# Fitting a nanobody to a TY-Chap domain

How can a binder cover greasy side chains without stranding the charged groups beside them? That is the problem posed by this site on the target, a TY-Chap N-terminal domain-containing protein from Actinomycetes. Its strands mix valine, isoleucine and tryptophan with glutamate and lysine, and its loops add prolines and polar groups.

Target sequence: MSDWNDFAGRLRRDLADLADEDIVVLVYGVGGVQFAQTPRLLLTEAITGPVHAPPVPEQQYAALVALGWSPPDVPHYTNWHLELPWPATSAQYDATTSRFVQTLRDVLNVPSPSDLAIKAWNDNTHKPLDLAIALSISQ

Starting nanobody (VHH) sequence: QWQLVESGGGLVQAGGSLRLSCTASGFTVSNHVVGWYRQTAGNEREWVALIDVLGNTYYADSVKGRFTISRDNAKNTVYLQMNSLKPEDTAVYYCAAYDRIRILRSWGQGTPVTVSS

Computed backbone of the complex, before any changes:
Amino acid sequence: MSDWNDFAGRLRRDLADLADEDIVVLVYGVGGVQFAQTPRLLLTEAITGPVHAPPVPEQQYAALVALGWSPPDVPHYTNWHLELPWPATSAQYDATTSRFVQTLRDVLNVPSPSDLAIKAWNDNTHKPLDLAIALSISQ
Amino acid sequence: QWQLVESGGGLVQAGGSLRLSCTASGFTVSNHVVGWYRQTAGNEREWVALIDVLGNTYYADSVKGRFTISRDNAKNTVYLQMNSLKPEDTAVYYCAAYDRIRILRSWGQGTPVTVSS
């Protein structure tokens, strides 16, 4: 079982278990993915670096579009983004899990889940989250 | 609940510099997108700069290369360093914070900046 397959399984469980105001940021260098649970929707984002820097390579841009991401629209969306209803269906969570893994592994070239840094908290309680993916990241 | 307090505005000659501060309470600035907007009389508020959770920075075309946004997490404060100021930069500058669905939720009272020619 690959380390990305183990990460995907853990991420899938975490997505389904998010509480209102849970926020997760997964970082690799200047990029990463993030997601935030609200009462109405789950906001998901891919982060490719600052907009004022040179544009992302055309190949990377095309890959993100092909994965279903909507491009940044500053100041409204600073990142690539996609929203899901809450609650989402199993198929929607499966697709989101696959999109996050492909984005991290294949577009952002993250070598292993253990190379990610994680920042995760609940914005109402201000407490850190107990996420299954943390085991894949902390090594 | 969330509060933002701007400071550092004033009168400056064209070509000069100012540093604006935005101190937050009720939330942690490094956990949210925080930024600066400005408004001149009779116009809508104009976006100027943003800093995101990862520390990535974003600028309106009109200020790129002249303005720098930064964050001091220990002071829960976001700064706007404004260099090479022009009369067109004259405005009331507002600090703003986004919520998790990227709606602007909180504004300060504003800090006026006047750039004389």
């Amino acid at each position: 079982m690959s380390d990305w397959n183990d990460f995907a399984g853990r991420l899938r469980r975490d997505l389904a278990d998010l509480a209102d105001e849970d926020i997760v940021v997964l970082v690799y260098g200047v990029g990463g993915v993030q997601f935030a649970q609200t009462p109405r929707l789950l906001l998901t984002e891919a982060i490719t670096g600052p907009v004022h820097a040179p544009p992302v390579p055309e190949q990377q841009y095309a890959a993100l579009v092909a994965l279903g991401w909507s491009p940044p629209d500053v100041p409204h969306y600073t990142n690539w983004h996609l929203e899901l209803p809450w609650p989402a269906t199993s198929a929607q969570y499966d697709a989101t899990t696959s999109r996050f893994v492909q984005t991290l592994r294949d577009v952002l070239n993250v070598p292993s889940p253990s190379d990610l840094a994680i920042k995760a908290w609940n914005d109402n309680t201000h407490k850190p989250l107990d996420l299954a993916i943390a085991l894949s990241i902390s090594q | 609940q969330w509060q933002l307090v701007e400071s550092g505005g004033g009168l400056v000659q064209a070509g000069g510099s100012l540093r604006l501060s935005c101190t937050a309470s009720g939330f942690t600035v490094s956990n949210h997108v925080v930024g600066w907007y400005r408004q001149t009389a009779g116009n809508e508020r104009e976006w100027v700069a943003l800093i995101d959770v990862l520390g990535n920075t974003y600028y309106a075309d009109s200020v790129k290369g002249r303005f720098t946004i930064s964050r001091d997490n220990a002071k829960n404060t976001v700064y706007l360093q404004m260099n090479s100021l022009k009369p067109e930069d004259t405005a009331v500058y507002y600090c703003a914070a986004y919520d998790r669905i990227r709606i602007l939720r909180s504004w300060g009272q504003g800090t006026p900046v006047t750039v004389s020619s």

All structures and binding outcomes here come from computation, and none has been measured. Numbering is sequential along each chain and follows no antibody scheme. Every change is in the binder, and each variant is compared with the baseline, the best design up to that point.

## CDR2 and CDR3 across the strands and loops

Problem: If N56Y + R100W were the only difference from the starting design, would binding remain the same?

Solution: No, predicted binding increases greatly. In CDR2, Asn56 touches only target Pro50, whereas Tyr56 lies against Val30, Gly49 and Pro50 and hydrogen-bonds to the Val30 backbone. In CDR3, Trp100 gives up arginine's salt bridge to target Asp123, keeps Ile23 and Ala36, and adds Gln34 and Trp121. Both rings plausibly bury more nonpolar surface, though their contributions cannot be separated. This variant becomes the baseline.

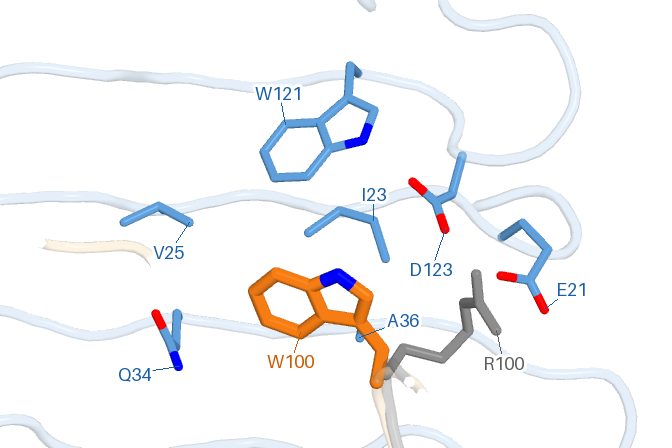
R100W near target Ile23, Gln34, Ala36, Trp121 and Asp123, with the old side chain gray, the new one orange and target residues blue. In every panel, a dashed line is a polar contact in that particular model; only those that persist from model to model count as bonds in the text.

Problem: Would you expect Y98F to destabilise the complex?

Solution: Yes, the complex is predicted to be much less stable. Tyr98 in CDR3 only grazes target Pro75, and Phe98 makes no lasting contact. The missing hydroxyl appears to matter, but these contacts do not explain so large a loss.

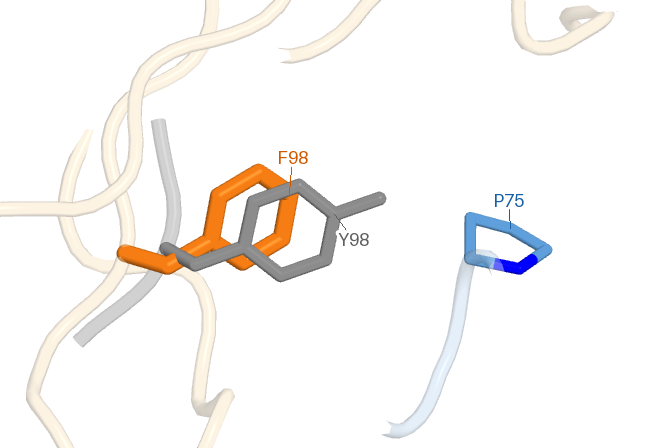
Y98F beside target Pro75.

Problem: What is the verdict on L50F + W100R + I101S?

Solution: Strongly detrimental, by prediction. In the baseline, Leu50 in CDR2 meets target Pro75 and Thr78, Trp100 covers the strands around target Ile23, and Ile101 meets target Thr38 and Leu41. The variant cannot be placed reliably, and no single change can be blamed.

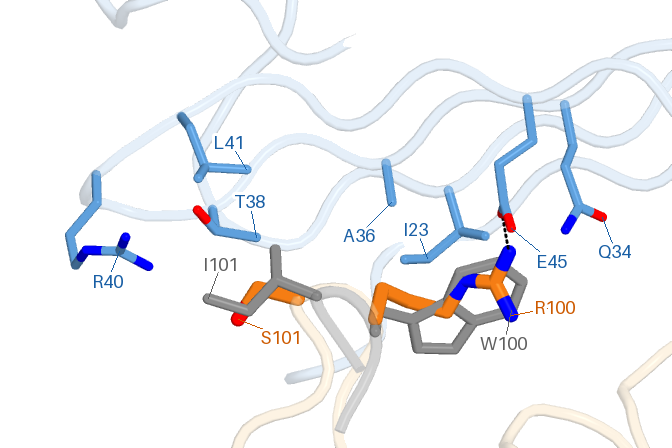
W100R + I101S near target Ile23, Ala36, Thr38 and Leu41.

Problem: Should Y56L be avoided?

Solution: Yes, predicted binding drops sharply. Leucine is hydrophobic but lacks the flat ring and hydroxyl that tyrosine offers target Val30, Gly49 and Pro50. Its own contacts are uncertain because the variant has no dependable placement, but greasiness alone seems insufficient here.

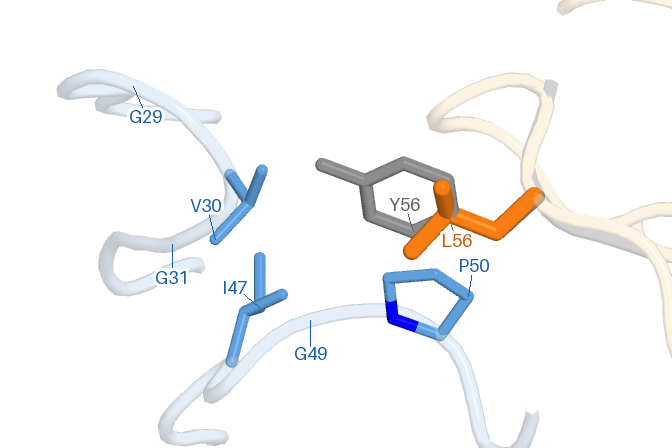
Y56L, laid onto the earlier design's pose, near target Val30, Gly49 and Pro50.

Problem: Does the Y56K + Y58V + Y98I variant enhance binding?

Solution: No, it greatly reduces predicted binding. Three tyrosines go at once, including CDR2's Tyr58, which rests on target Val51, Val74 and Thr78. No trustworthy arrangement of the complex emerges, so lost aromatic packing is only a plausible cause.

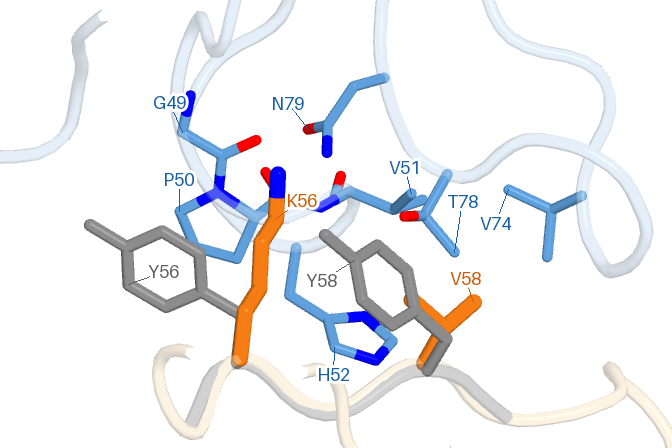
Y56K + Y58V, laid onto the earlier design's pose, near target Pro50, Val51, Val74 and Thr78.

## CDR2 and the target's valines

Problem: If V53T + L54F were the only difference from the baseline, would binding remain the same?

Solution: Yes, predicted binding stays about the same. Leu54 contacts target Val27 and Ile47, and Phe54 adds Val25, Val30 and Gly31. Thr53 brushes target Gln34, where Val53 has no steady partner. Elsewhere, Tyr58 gains target His52 while Leu50 loses target Thr78. The wider contact brings no clear advantage, so the baseline stands.

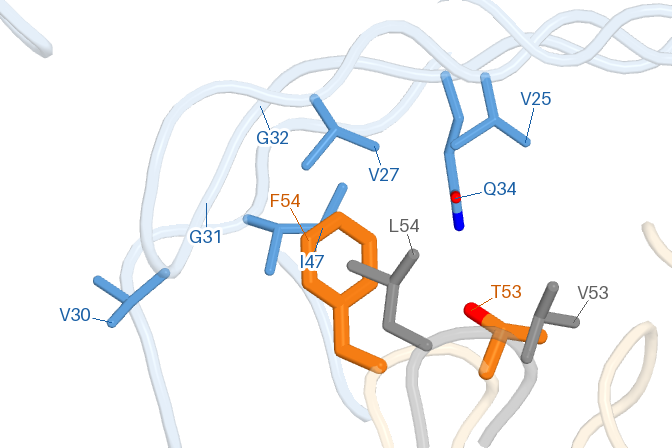
V53T + L54F near target Val25, Val27, Val30, Gln34 and Ile47.

Problem: Would you expect Y58N to destabilise the complex?

Solution: Yes, the modelled complex is less stable. Tyr58 spans target Val51, Val74 and Thr78, whereas Asn58 reaches only Val74. A short amide probably cannot bridge these two target loops as the ring does.

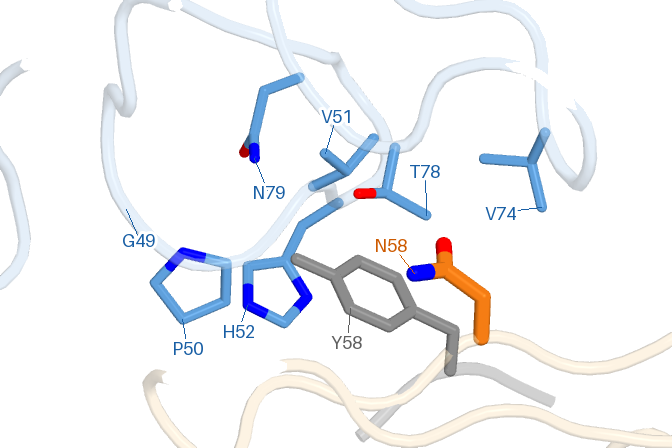
Y58N near target Val51, Val74 and Thr78.

## CDR1 and CDR3 around the strands

Problem: What is the verdict on H32Y + W100P + I101A?

Solution: It is predicted to be detrimental. In CDR1, Tyr32 preserves histidine's hydrogen bond to target Asp123. Pro100 keeps target Ile23 and Trp121 but loses Gln34 and Ala36, and Ala101 makes only glancing contacts. Binder Asp99 also comes near target Glu21 and Asp123. Thinner packing and repulsion between like charges may both contribute.

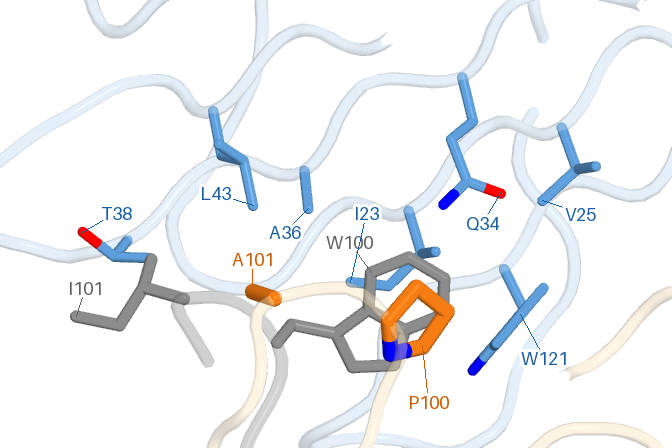
W100P + I101A near target Ile23, Gln34, Ala36, Thr38 and Trp121.

Problem: Should L104D be avoided?

Solution: No, it boosts predicted binding. Neither leucine nor aspartate at this CDR3 position holds a target contact, but the neighbours rearrange. Trp100 trades target Trp121 for Leu43, and Ile101 trades target Thr38 for Glu21 and Pro39. The benefit may therefore come indirectly, through loop shape. L104D joins the baseline.

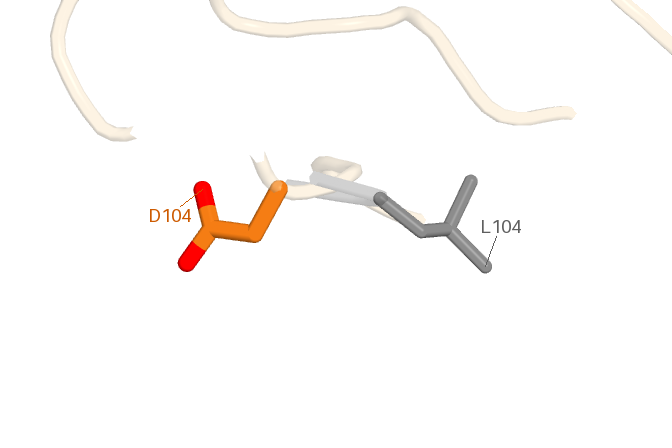
L104D, with no target residue close enough to be drawn.

## The CDR2 and CDR1 contact surfaces

Problem: Does the L54F variant enhance binding?

Solution: No, it greatly reduces predicted binding. Leu54 in this baseline rests on target Ile47. Phe54 leaves that residue for target Val25, Val27, Ala117, Ile118 and Lys119, and binder Arg105 loses a hydrogen bond to the backbone of target Pro75. The ring seems to settle where it disturbs the wider fit.

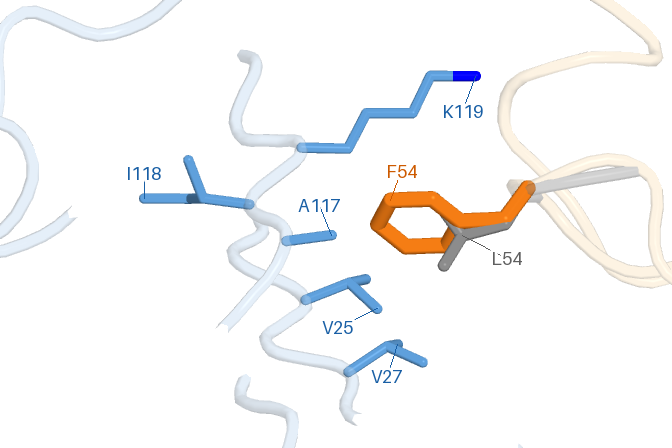
L54F, with the old binder laid onto the new pose, near target Val25, Val27, Ala117, Ile118 and Lys119.

Problem: If V53T + L54F + I101S were the only difference from the baseline, would binding remain the same?

Solution: No, it is predicted to increase. This time Phe54 keeps target Ile47 and adds Val25, Val27, Val30 and Gly31, while Thr53 skims target Gln34. Ser101 gives up isoleucine's contacts with target Glu21 and Pro39 and just reaches Thr38. Trp100 regains target Trp121, and Arg102 gains packing against target Leu43 and a salt bridge to Glu45.

Thr53 may help steer the ring, and the small serine may let CDR3 settle, but neither is tested alone. All three changes enter the baseline.

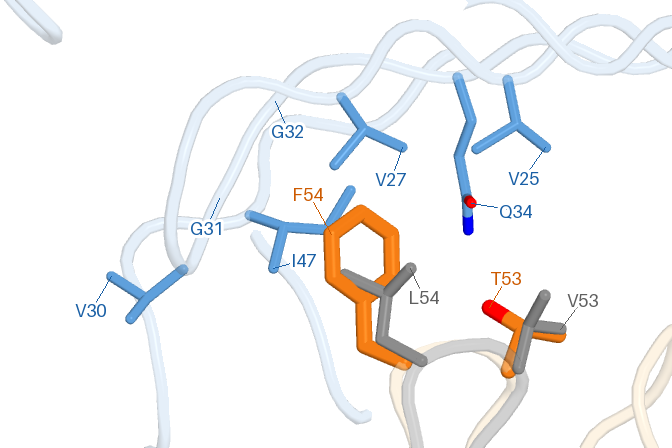
V53T + L54F among target Val25, Val27, Val30, Gly31, Gln34 and Ile47.

Problem: Would you expect Y56R to destabilise the complex?

Solution: Yes, computed stability falls. Arg56 hydrogen-bonds to target Asn79 and the Gly49 backbone, but forfeits tyrosine's packing and its bond to Val30. Phe54 also loses target Val30 and Gly31. The new polar links apparently do not repay the loss of the ring.

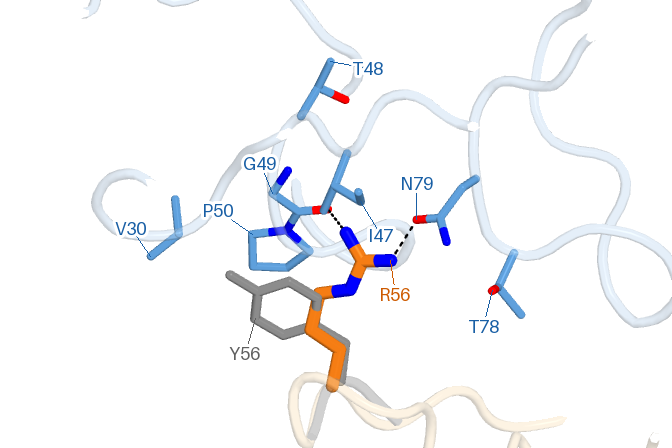
Y56R near target Val30, Gly49, Pro50 and Asn79.

Problem: What is the verdict on N31I?

Solution: Detrimental, in the prediction. Both side chains at this CDR1 position lie against target Trp121, but only asparagine hydrogen-bonds to Lys119. Binder Arg102 also loses its salt bridge to target Glu45. An amide probably suits this spot because it serves both an aromatic and a charged neighbour.

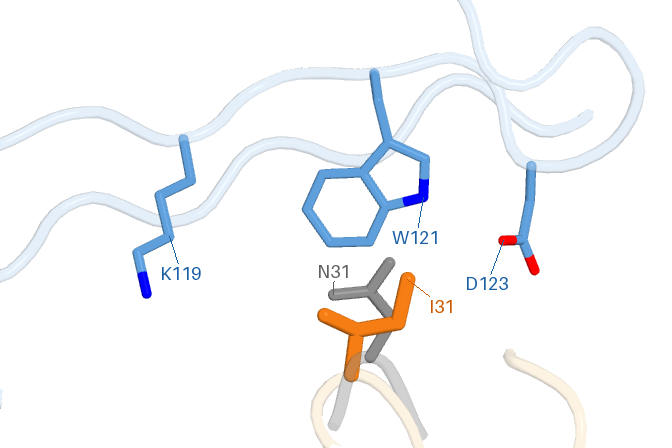
N31I near target Lys119, Trp121 and Asp123.

Problem: Should Y56Q be avoided?

Solution: Yes, modelled binding drops steeply. Gln56 still touches target Gly49 and Pro50 but neither packs against nor bonds to Val30, and binder Arg102 loses target Leu43 and Glu45. Together with the leucine and arginine variants, this suggests that position 56 needs tyrosine's combination of flat surface and polar tip.

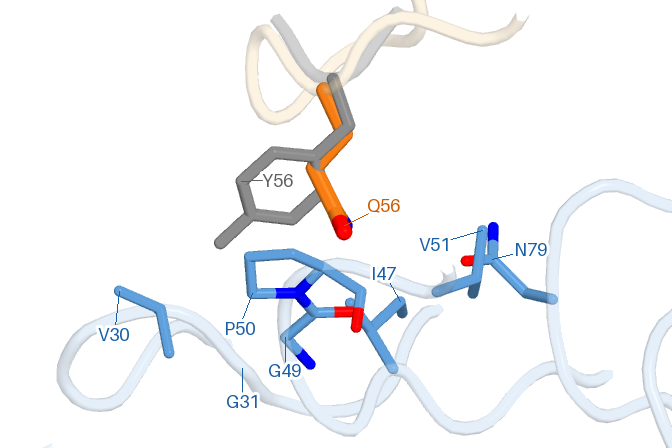
Y56Q near target Val30, Gly49 and Pro50.

## The CDR3 and CDR2 patches

Problem: Does the W100P variant enhance binding?

Solution: No, it reduces predicted binding. Trp100 covers target Ile23, Gln34, Ala36 and Trp121, whereas Pro100 only skims the surface. Binder Arg102 also loses target Leu43, Glu45 and Tyr77. Proline offers less area and restricts the backbone, which may unsettle the rest of CDR3.

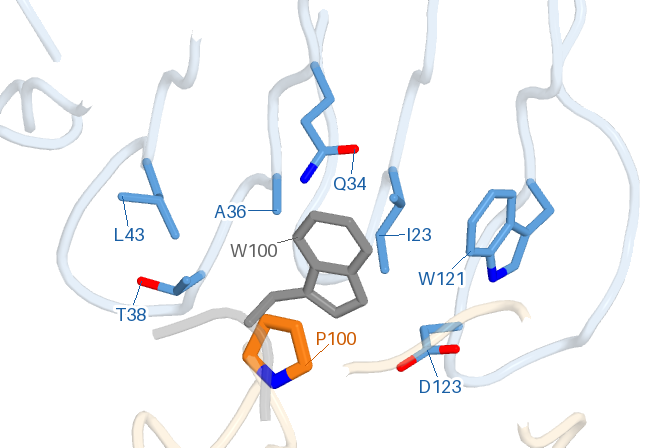
W100P near target Ile23, Gln34, Ala36 and Trp121.

Problem: If L50F + W100P were the only difference from the baseline, would binding remain the same?

Solution: No, it is predicted to decrease greatly. Phe50 touches target Pro75 as leucine does, Pro100 again makes only faint contacts, and Arg102 loses the same partners. The whole binder also shifts. Since W100P alone costs less, the bulkier Phe50 probably adds a penalty, at least alongside proline.

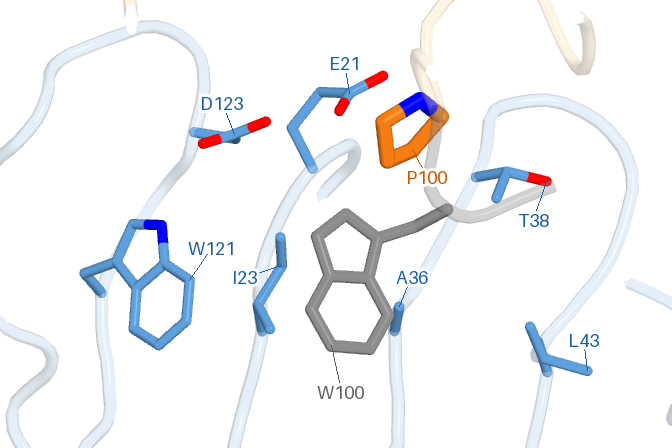
W100P near target Ile23, Thr38, Leu43 and Trp121.

Problem: Would you expect F54T + S101N to destabilise the complex?

Solution: Yes, a large loss of stability is predicted. Thr54 holds none of phenylalanine's contacts around target Val27 and Ile47, and Tyr58 loses target Val51. Asn101 stays peripheral like serine, brushing target Glu21 and Pro39. The uncovered hydrophobic patch is a plausible cause, although neither change is isolated.

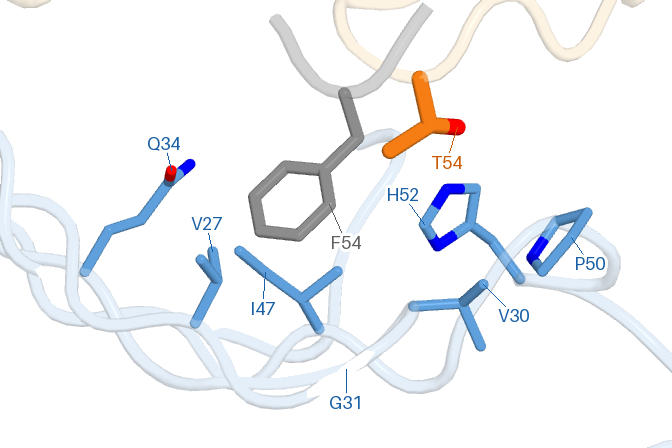
F54T near target Val27, Val30, Gly31 and Ile47.

Problem: What is the verdict on D52T + F54G + Y56R?

Solution: It is computed to be strongly detrimental. In the baseline, Asp52 lightly touches target Thr78 and Asn79, while Phe54 and Tyr56 both meet target Val30. Removing both rings presumably strips CDR2 of much of its packing, but the variant's position is too uncertain to assign new contacts.

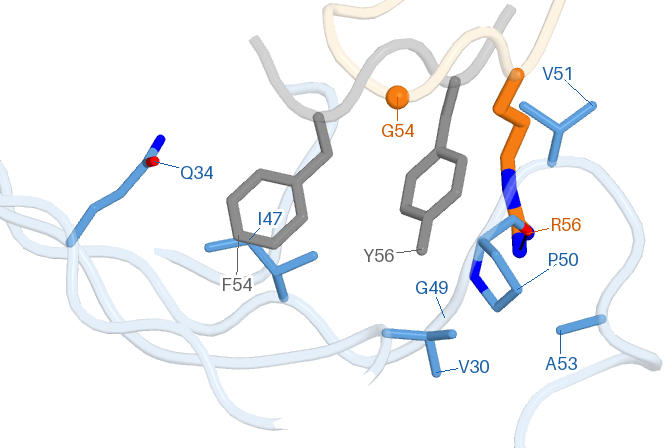
F54G + Y56R near target Val30, Ile47, Gly49 and Pro50.

## The whole interface

The best design carries V53T + L54F + N56Y + R100W + I101S + L104D. It is predicted to bind far better than the start, and its interface is modelled with confidence.

Final sequence: QWQLVESGGGLVQAGGSLRLSCTASGFTVSNHVVGWYRQTAGNEREWVALIDTFGYTYYADSVKGRFTISRDNAKNTVYLQMNSLKPEDTAVYYCAAYDWSRIDRSWGQGTPVTVSS

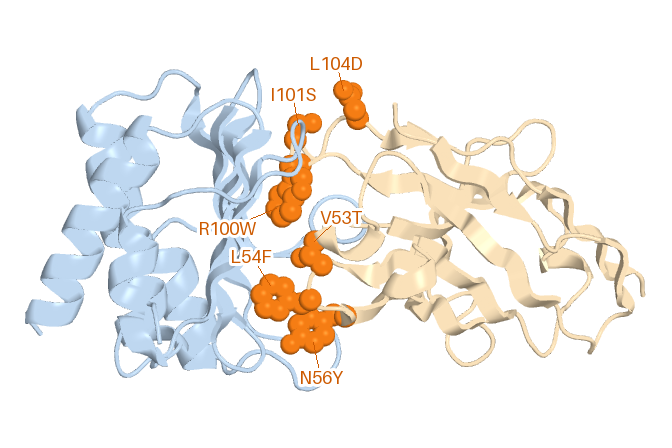
The final complex, with the target pale blue, the binder pale orange and side chains that differ from the start as orange spheres.

The predictions favor an interface carried by aromatic side chains. Tyr56 packs against target Val30, Gly49 and Pro50 while bonding to the Val30 backbone, Tyr58 bridges the target loops bearing Val51 and Val74, and Trp100 covers the strands around target Ile23 and Trp121. Phe54 suits the patch around target Val27 and Ile47 conditionally: it is favored together with Thr53 and Ser101, and strongly disfavored when introduced alone.

Around these rings, the favored design matches polar groups, pairing binder Asn31 with target Lys119, binder His32 with target Asp123, and binder Arg102 with target Glu45. Aspartate is preferred to leucine at binder position 104, despite having no steady target contact.

The predictions argue against leucine, arginine or glutamine at binder position 56, asparagine at 58, proline at 100, isoleucine at 31 and phenylalanine at 98. They also disfavor the tested combinations that shrink position 54 or enlarge position 50.